# Substitutions in a minibinder against a Bacteroidales lanthionine synthetase C-like protein

The surface that the binder covered on this lanthionine synthetase C-like protein from Bacteroidales was helical, with leucines and aromatic side chains interspersed with lysines and glutamates. All structures and all changes in binding described here came from computational prediction, and none was measured.

Target sequence: MKNLFTSHKEELKDLLRYGVLKAEVLENPGLYNGRLGMTILFYEYSRYCDDPLYEQFADEIMDSVLELPNDLSLNFSNGLSGIGWGMAYLLKKGFIEGNMDEILSDIDQKLNKSDLKESDKGYSTYLNMREGKTDNENEILKNIWESCLYHSFLNNLKINI

Starting binder sequence: LSEEEELKEEIKELKKMAKIALSLIKEWEESDEEDEEEDIFVQFFMFFLKNNKKDLIKLAKLN

Folding the sequences together gives this model.
Amino acid sequence: MKNLFTSHKEELKDLLRYGVLKAEVLENPGLYNGRLGMTILFYEYSRYCDDPLYEQFADEIMDSVLELPNDLSLNFSNGLSGIGWGMAYLLKKGFIEGNMDEILSDIDQKLNKSDLKESDKGYSTYLNMREGKTDNENEILKNIWESCLYHSFLNNLKINI
Amino acid sequence: LSEEEELKEEIKELKKMAKIALSLIKEWEESDEEDEEEDIFVQFFMFFLKNNKKDLIKLAKLN
Repeated sequence: MKNLFTSHKEELKDLLRYGVLKAEVLENPGLYNGRLGMTILFYEYSRYCDDPLYEQFADEIMDSVLELPNDLSLNFSNGLSGIGWGMAYLLKKGFIEGNMDEILSDIDQKLNKSDLKESDKGYSTYLNMREGKTDNENEILKNIWESCLYHSFLNNLKINI
Repeated sequence: LSEEEELKEEIKELKKMAKIALSLIKEWEESDEEDEEEDIFVQFFMFFLKNNKKDLIKLAKLN
């Protein structure tokens, strides 16, 4: 049985490397189209290609994500709920190590002081990840990939959008 | 002047990568066999490429 990706493995790796390396490091810390999404992308690529260079990139970006602005939104796409989700994801998958409650304590404190309720979709999605519930994980990962890789390949087409 | 040349080289590289992506999409779409599931990373990347095929075609045609 011929496997498409086995026969084109080097071309696929070149394309993946180009896409990951050309993804911009954004000033926003968030999960979608932001530094945390980029962090997840680099950690996942490092594990896929078994190359610690991309883990080093992810570690550097992660340091900047931990310096959260005081006026960050609370939403999932670009705010604290999504950042919390992403950090819980990275801990669950073993990309980073540590005590989850200690690492997320600042985020939890800010979310607990807010008017957000567990009926909020982004907040509930974050809480579910902390409890190990993964119902939306693949959808969220696809959205992270879409947002990060869009800049790599498609941002230069902005004159056509 | 040097900035303009760097932009032209970047566009040339983007065109090359877009053409590779389109070739992979074509072979993926023409496969008659259901292969064993690839690594989830590759599946998400191919899903992204397929969903943006129209834009990749435009990128491959940049001048």

The binder had 63 residues, forming two helices joined by a loop. Its first helix ran along target His8, Glu11, Leu12, Leu15 and Tyr18. Its second helix, rich in phenylalanines, stretched from target Tyr48 and Trp145 to Leu154 and Leu157. A script chose the substitutions, all in the binder. Each variant was made from and compared with the current lead, the best design up to that point.

## Phenylalanine 41 to tryptophan

Predicted affinity increased with tryptophan, and this variant became the current lead. On the second helix, binder Phe41 had rested against target Leu16, Glu44, Tyr45, Tyr48 and Trp145. Tryptophan kept these neighbours and also reached target Leu41, which suggested that its larger ring system filled this aromatic pocket more completely.

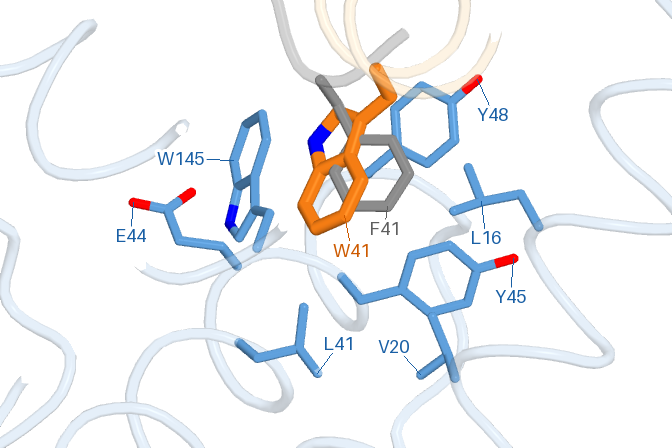
Phenylalanine 41 (gray) to tryptophan (orange), with target residues in blue, including Leu16, Leu41, Tyr45, Tyr48 and Trp145. These views use one predicted model apiece and draw its polar contacts as dashes; the discussion ignores those that don't recur across predictions.

## Isoleucine 11 to glutamine, leucine 14 to isoleucine, phenylalanine 45 to tyrosine

The predicted effect was strongly negative, and the variant could not be placed reliably on the target. In the lead, binder Ile11 had no regular partner, Leu14 touched target Tyr18, and Phe45 sat among target Leu12, Leu15, Leu16, Leu149 and Phe153. Burying a tyrosine hydroxyl in that nonpolar patch may have been costly, although this substitution was not tested alone.

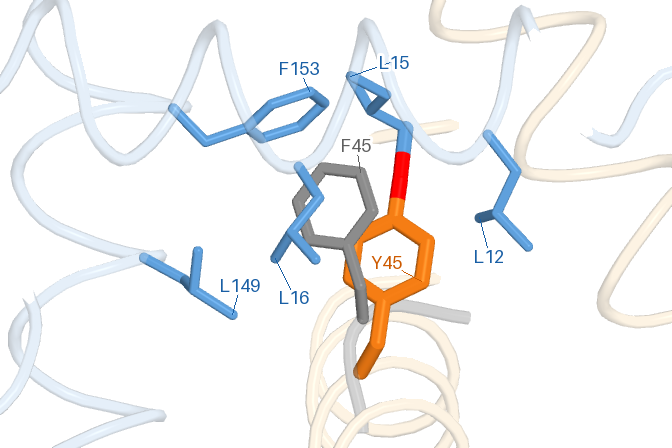
Phenylalanine 45 to tyrosine, with target Leu12, Leu15, Leu16, Leu149 and Phe153.

## Leucine 7 to tyrosine, glutamate 13 to lysine, glutamate 37 to aspartate

This variant was a far poorer predicted binder, with no dependable binding mode. Binder Leu7 had made no lasting contact. Binder Glu13 had touched target Tyr18 and paired with target Lys22, while Glu37 in the loop had touched target Phe5 and paired with target Lys9. Charge reversal at 13 and a shorter acid at 37 could have disrupted these salt bridges.

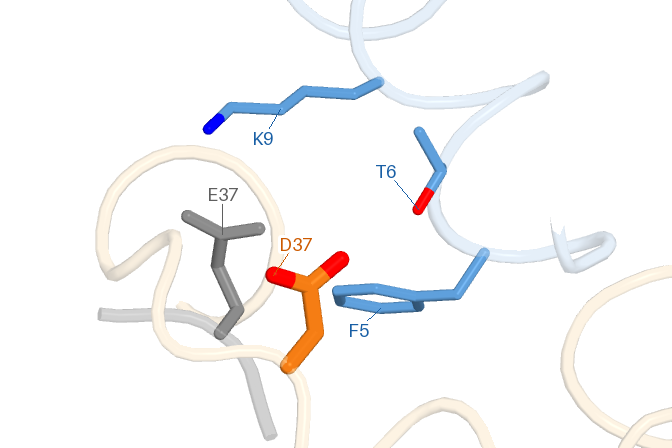
Glutamate 37 to aspartate, overlaid on the lead's pose near target Phe5, Thr6 and Lys9.

## Leucine 14 to isoleucine, glutamate 27 to isoleucine, leucine 56 to phenylalanine

Together these substitutions were predicted to be advantageous, and all were carried forward. Binder residue 14 moved from target Tyr18 to Asn156. Residue 27, also on the first helix, kept target His8 and added Phe5. On the second helix, Leu56 had only grazed target Leu154, whereas phenylalanine lay against both Phe153 and Leu154. Broader nonpolar contact plausibly helped, but no single substitution could be credited.

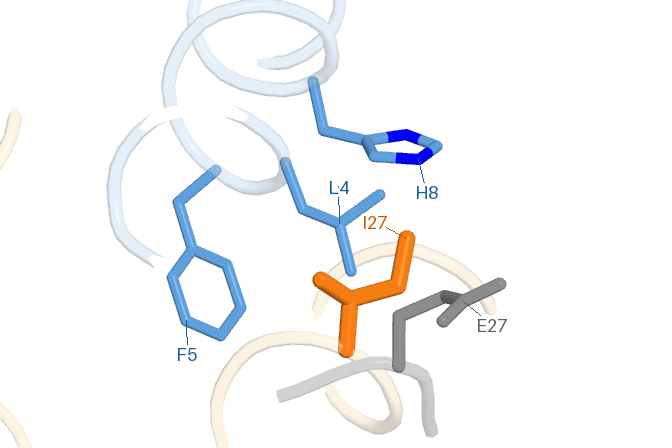
Glutamate 27 to isoleucine, beside target Leu4, Phe5 and His8.

## Alanine 21 to methionine

With methionine here, predicted affinity decreased sharply and the binder's placement became uncertain. Binder Ala21, on the first helix, had only brushed target Leu15. So slight a contact did not explain the loss, though there may have been too little room for a long side chain.

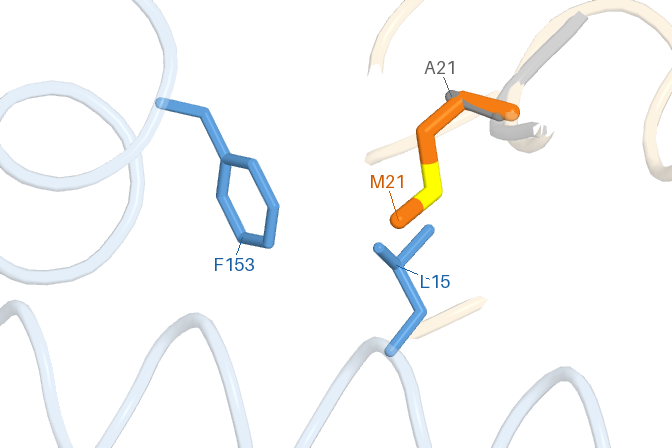
Alanine 21 to methionine, overlaid on the lead's pose near target Leu15 and Phe153.

## Methionine 17 to lysine, tryptophan 41 to phenylalanine, lysine 53 to glutamate

The combination ranked far lower and yielded no trustworthy complex. Binder Met17 had lain against target Tyr18 and Phe153, Trp41 had occupied the aromatic pocket, and Lys53 had lacked a consistent partner. Putting a charge into a nonpolar contact and shrinking the pocket's occupant could both have contributed.

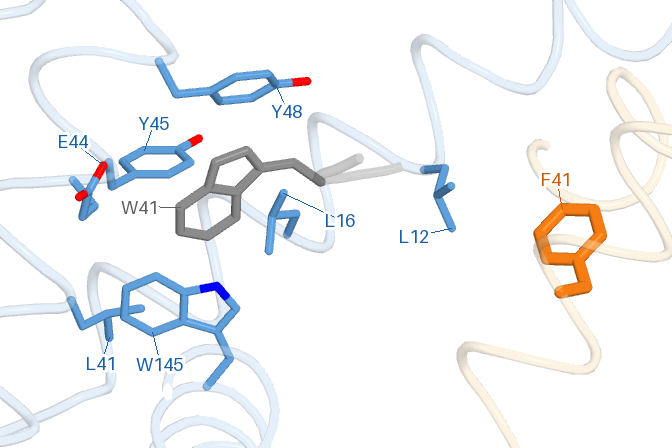
Tryptophan 41 to phenylalanine, overlaid on the lead's pose among target Leu16, Leu41, Tyr45, Tyr48 and Trp145.

## Glutamate 34 to proline, phenylalanine 45 to tryptophan, aspartate 55 to glycine

These changes had a negative predicted effect. Binder Trp45 kept the phenylalanine's partners and added target Trp145, but the binder shifted, perhaps to accommodate the bulk. Binder Asp55 had hydrogen-bonded to target Tyr150 and touched Leu154 and Leu157. Glycine, which also tends to destabilize helices, lost that bond and scarcely reached the leucines. In the loop, Pro34 gained only a glancing contact with target Leu4.

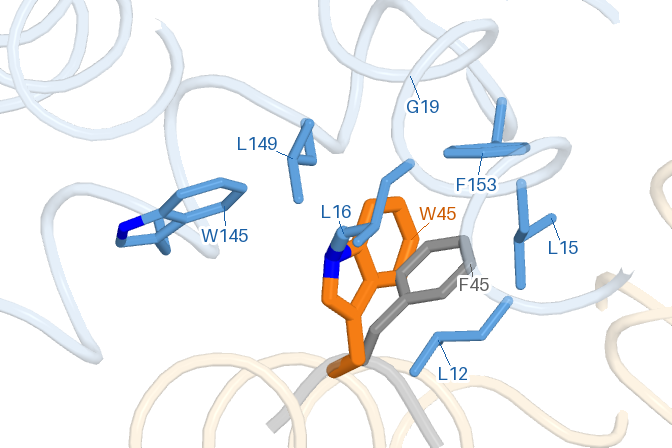
Phenylalanine 45 to tryptophan, with target Leu12, Leu15, Leu16, Trp145, Leu149 and Phe153.

## Tryptophan 28 to tyrosine, valine 42 to isoleucine, methionine 46 to valine

The result was a better predicted binder, which took over as the current lead. Binder Trp28 had touched target Phe5, whereas tyrosine lay against target His8 and Leu12. Binder residue 42 kept target Leu12 and Lys13 but left Lys9, and residue 46 stayed on target Leu12. Elsewhere, binder Ile20 gained target Glu11, and binder Asp39 lost its salt bridge to target Lys13. The new side chains all met at target Leu12, so a better joint fit there seemed plausible.

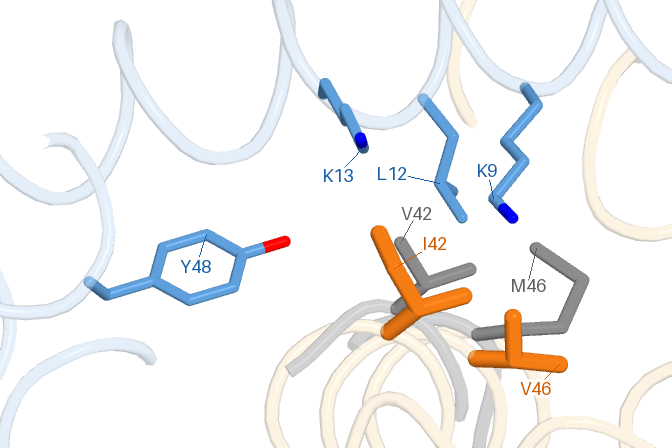
Valine 42 to isoleucine and methionine 46 to valine, near target Lys9, Leu12, Lys13 and Tyr48.

## Leucine 1 to methionine, glutamate 37 to aspartate, tryptophan 41 to phenylalanine

This set ranked lower than the current lead. Binder residue 1 made no sustained contact in either form. The shorter Asp37 lost the salt bridge to target Lys9, although binder Asp35 took it up. Binder Phe41 touched the same residues as tryptophan had, so any cost there presumably lay in how fully the pocket was filled.

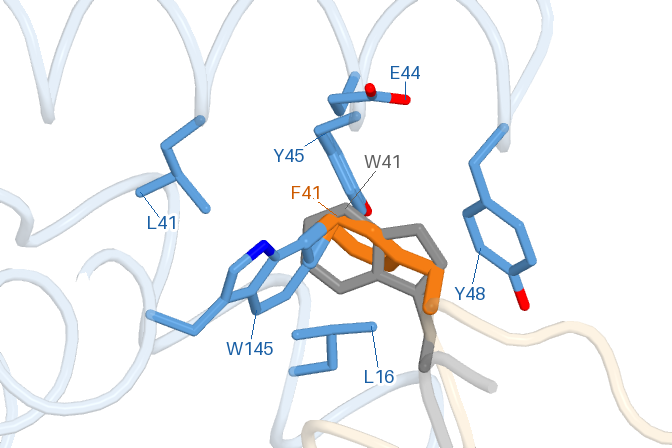
Tryptophan 41 to phenylalanine, among target Leu16, Leu41, Glu44, Tyr45, Tyr48 and Trp145.

## Tryptophan 41 to phenylalanine

On its own, the return to phenylalanine decreased predicted affinity. The smaller ring kept target Glu44 and Trp145 and picked up Leu141, but lost target Leu16, Leu41, Tyr45 and Tyr48. The hydrogen bond from binder Asp39 to target Tyr48 also disappeared. This supported the inference that the pocket was better spanned by tryptophan.

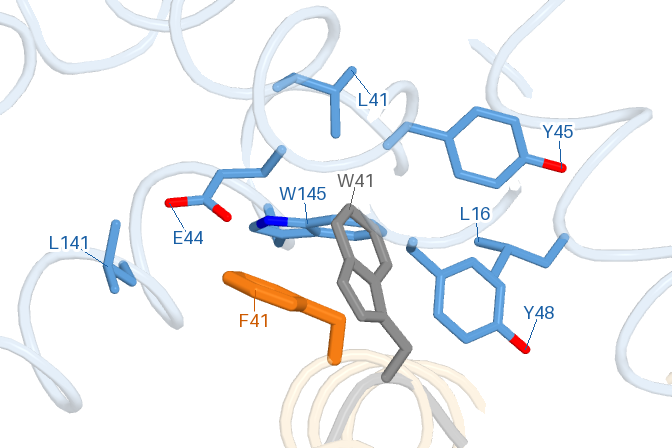
Tryptophan 41 to phenylalanine, with target Leu16, Glu44, Tyr48, Leu141 and Trp145.

## Glutamate 33 to methionine, isoleucine 40 to aspartate, leucine 49 to serine

These substitutions were predicted to be severely damaging, leaving the binding mode unresolved. Binder Glu33 had touched target Phe5 and made a hydrogen bond to His8, which methionine would replace poorly. Binder Ile40 had skimmed target Trp145, and Leu49 had covered target Leu15. Making both polar probably eroded the second helix's hydrophobic surface, though the individual effects were not separated.

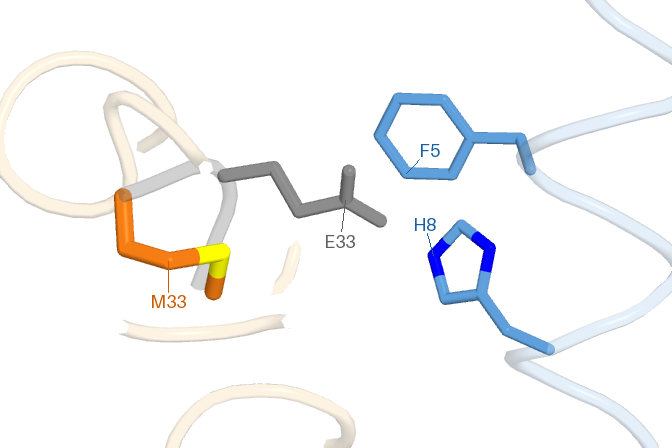
Glutamate 33 to methionine, overlaid on the lead's pose beside target Phe5 and His8.

## Phenylalanine 44 to tryptophan

Tryptophan was predicted to be tolerated, ranking about level, and the lead was retained. Binder Phe44 had leaned on target Lys142 and Trp145, and the larger ring added Leu141. Other contacts were traded, including the loss of target Leu149 by binder Phe45, so gains and losses may have cancelled.

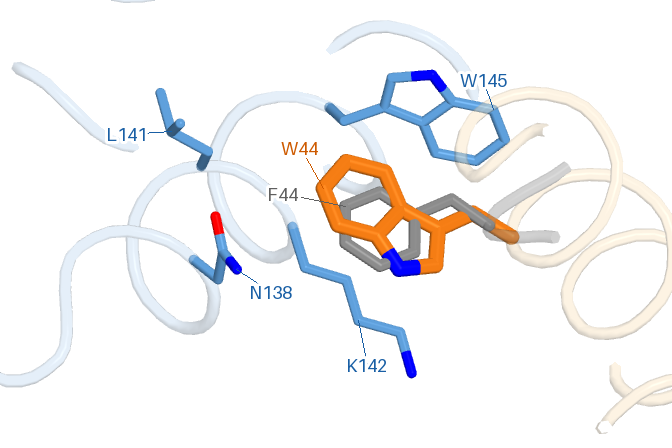
Phenylalanine 44 to tryptophan, beside target Asn138, Leu141, Lys142 and Trp145.

## Alanine 21 to arginine, aspartate 55 to asparagine, leucine 59 to valine

Predicted affinity fell steeply, and no convincing arrangement of the complex emerged. Binder Asp55 and Leu59 had both contacted target Leu154 and Leu157, which a shorter valine might struggle to reach. Arginine brought length and charge to a position beside target Leu15. The earlier methionine result made position 21 a likely, but unproven, contributor.

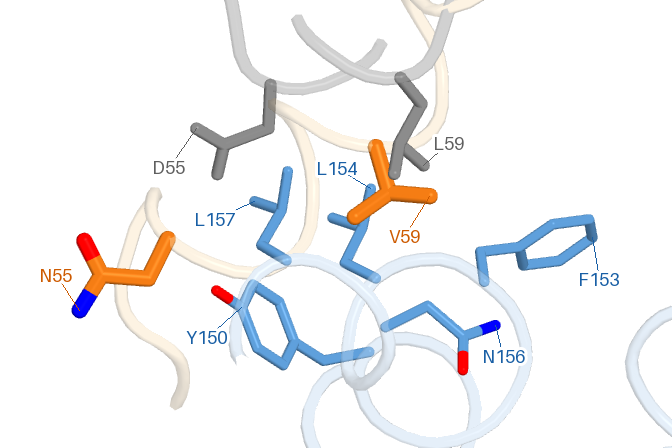
Leucine 59 to valine and aspartate 55 to asparagine, overlaid on the lead's pose near target Tyr150, Leu154 and Leu157.

## Phenylalanine 45 to proline

Proline made the design a far poorer predicted binder. It retained target Leu12 and Leu16 and touched Trp145, but gave up target Leu15, Leu149 and Phe153. Removing the ring probably left the hydrophobic patch underfilled, and proline, which lacks a backbone hydrogen-bond donor, may also have strained the second helix.

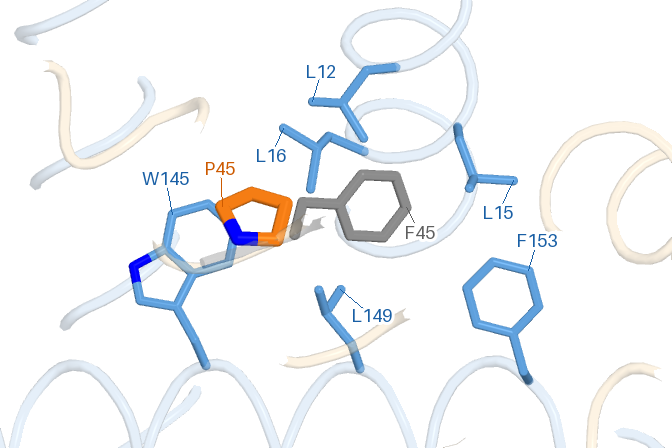
Phenylalanine 45 to proline, among target Leu12, Leu15, Leu16, Trp145, Leu149 and Phe153.

## Tyrosine 28 to histidine, phenylalanine 56 to tyrosine, leucine 59 to valine

The variant ranked much lower, with a position too uncertain for new contacts to be read. Binder Tyr28 had covered target His8 and Leu12, Phe56 had met target Phe153 and Leu154, and Leu59 had met target Leu154 and Leu157. Each replacement was smaller or more polar, so hydrophobic packing may have weakened at both ends of the interface.

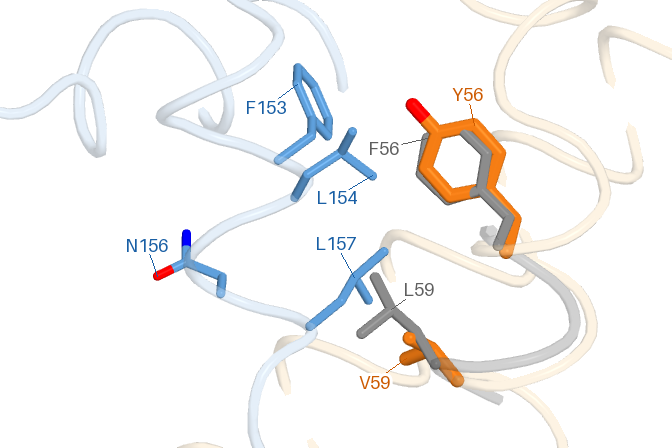
Leucine 59 to valine and phenylalanine 56 to tyrosine, near target Phe153, Leu154, Asn156 and Leu157.

## Alanine 21 to valine, aspartate 39 to glycine, isoleucine 42 to leucine

A large negative effect was predicted for this combination. Binder Val21 pressed more firmly on target Leu15 than alanine had, and Leu42 kept target Leu12 and Lys13. In the loop, Gly39 lost both the packing and the hydrogen bond that aspartate had made with target Tyr48. A loosened loop or crowding at position 21 could have been responsible.

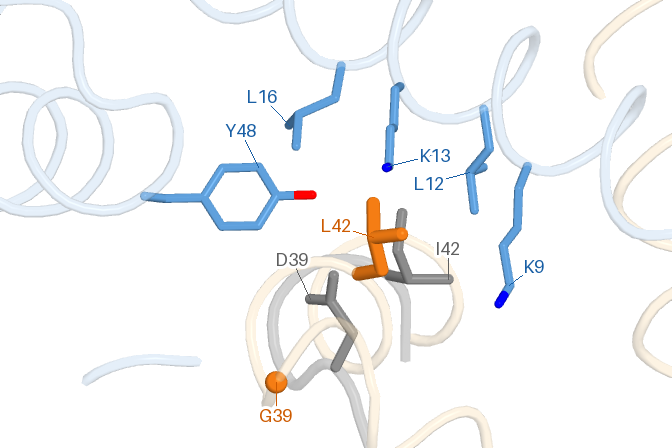
Isoleucine 42 to leucine and aspartate 39 to glycine, near target Lys9, Leu12, Lys13 and Tyr48.

## Glutamate 10 to lysine

Predicted affinity was essentially unchanged, and the lysine was not carried forward. Binder Glu10, on the first helix, had hardly reached target Asn156, whereas lysine formed a hydrogen bond with it. Such bonds at the rim compete with water, which may explain the lack of benefit.

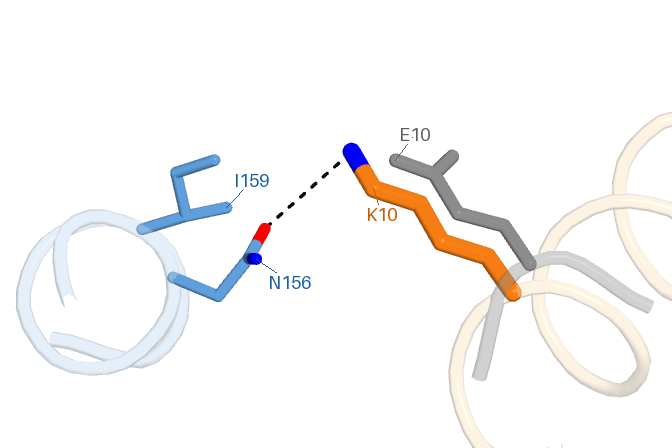
Glutamate 10 to lysine, beside target Asn156 and Ile159.

## Isoleucine 27 to glutamate, aspartate 32 to glutamate, tryptophan 41 to phenylalanine

This trio was predicted to be highly damaging. Binder residue 27 still touched target His8, residue 32 remained without a regular partner, and Phe41 lost target Leu41. Binder Tyr28 also parted from target His8, and Met17 from target Phe153. The drop exceeded that for phenylalanine alone, suggesting a further cost, perhaps from restoring a charge at 27.

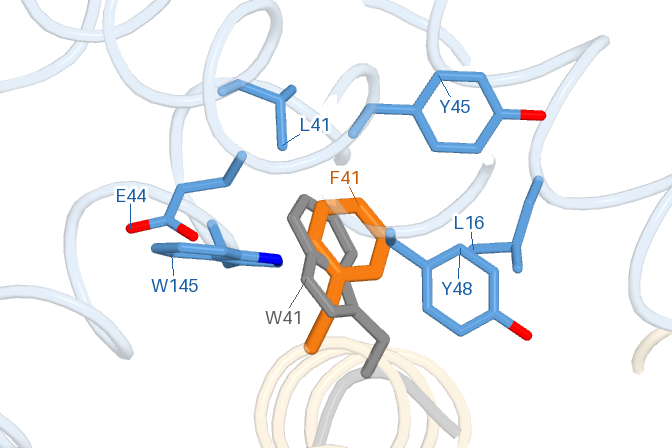
Tryptophan 41 to phenylalanine, surrounded by target Leu16, Leu41, Glu44, Tyr45, Tyr48 and Trp145.

## Isoleucine 42 to leucine

The predicted effect of leucine was neutral, and the lead kept isoleucine. Both isomers contacted target Leu12 and Lys13, and leucine also reached Lys9. The earlier large loss in a variant containing Leu42 therefore more likely came from binder Val21, Gly39 or the combination.

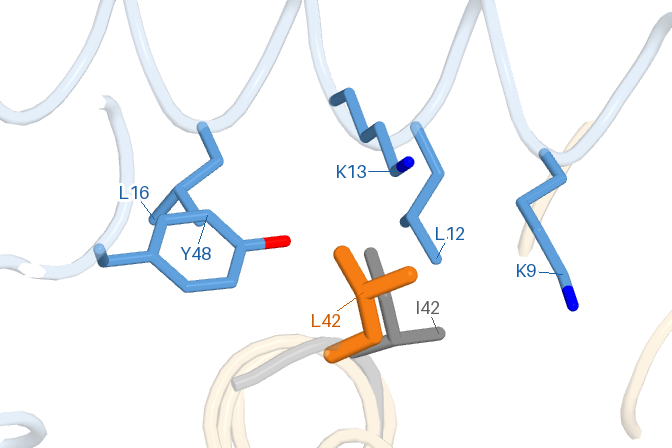
Isoleucine 42 to leucine, with target Lys9, Leu12, Lys13, Leu16 and Tyr48.

## The final design

The best design was the lead established by tryptophan 28 to tyrosine, valine 42 to isoleucine and methionine 46 to valine. It also carried Ile14, Ile27, Trp41 and Phe56 from earlier variants. It ranked far higher than the start, and its interface was predicted with confidence.

Final binder sequence: LSEEEELKEEIKEIKKMAKIALSLIKIYEESDEEDEEEDIWIQFFVFFLKNNKKDFIKLAKLN

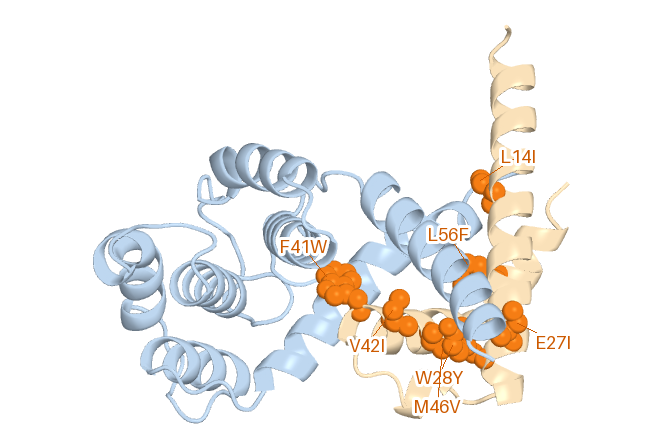
The final complex, with the target in pale blue, the binder in pale orange and side chains that differ from the start as orange spheres.

## What this target wants from a binder

The predictions favored a hydrophobic second helix with aromatic side chains sized to their sites. The clearest preference was for tryptophan over phenylalanine at binder position 41, in the pocket lined by target Leu16, Leu41, Tyr45, Tyr48 and Trp145. At position 45, facing target Leu12, Leu15, Leu16, Leu149 and Phe153, phenylalanine did best, although only proline was tested against it alone. Position 44 accepted phenylalanine or tryptophan, and position 42 isoleucine or leucine. Binder Phe48 covered target Glu146, Leu149, Tyr150 and Phe153 but was never varied.

Around this core, the favored design placed Ile27, Tyr28 and Val46 over target His8 and Leu12, and Phe56 and Leu59 over target Phe153, Leu154 and Leu157. Its loop acids Glu33, Glu37 and Asp39 paired with target His8, Lys9 and Tyr48, respectively. Support for these choices came only from combined substitutions.

The predictions argued most directly against methionine at binder position 21 and proline at 45, and every variant that enlarged Ala21 ranked far lower. More tentatively, they disfavored polar or charged replacements at nonpolar contacts such as binder Met17 and Leu49, and glycine in place of Asp39 or Asp55. An extra contact at the rim was not by itself enough to raise predicted affinity.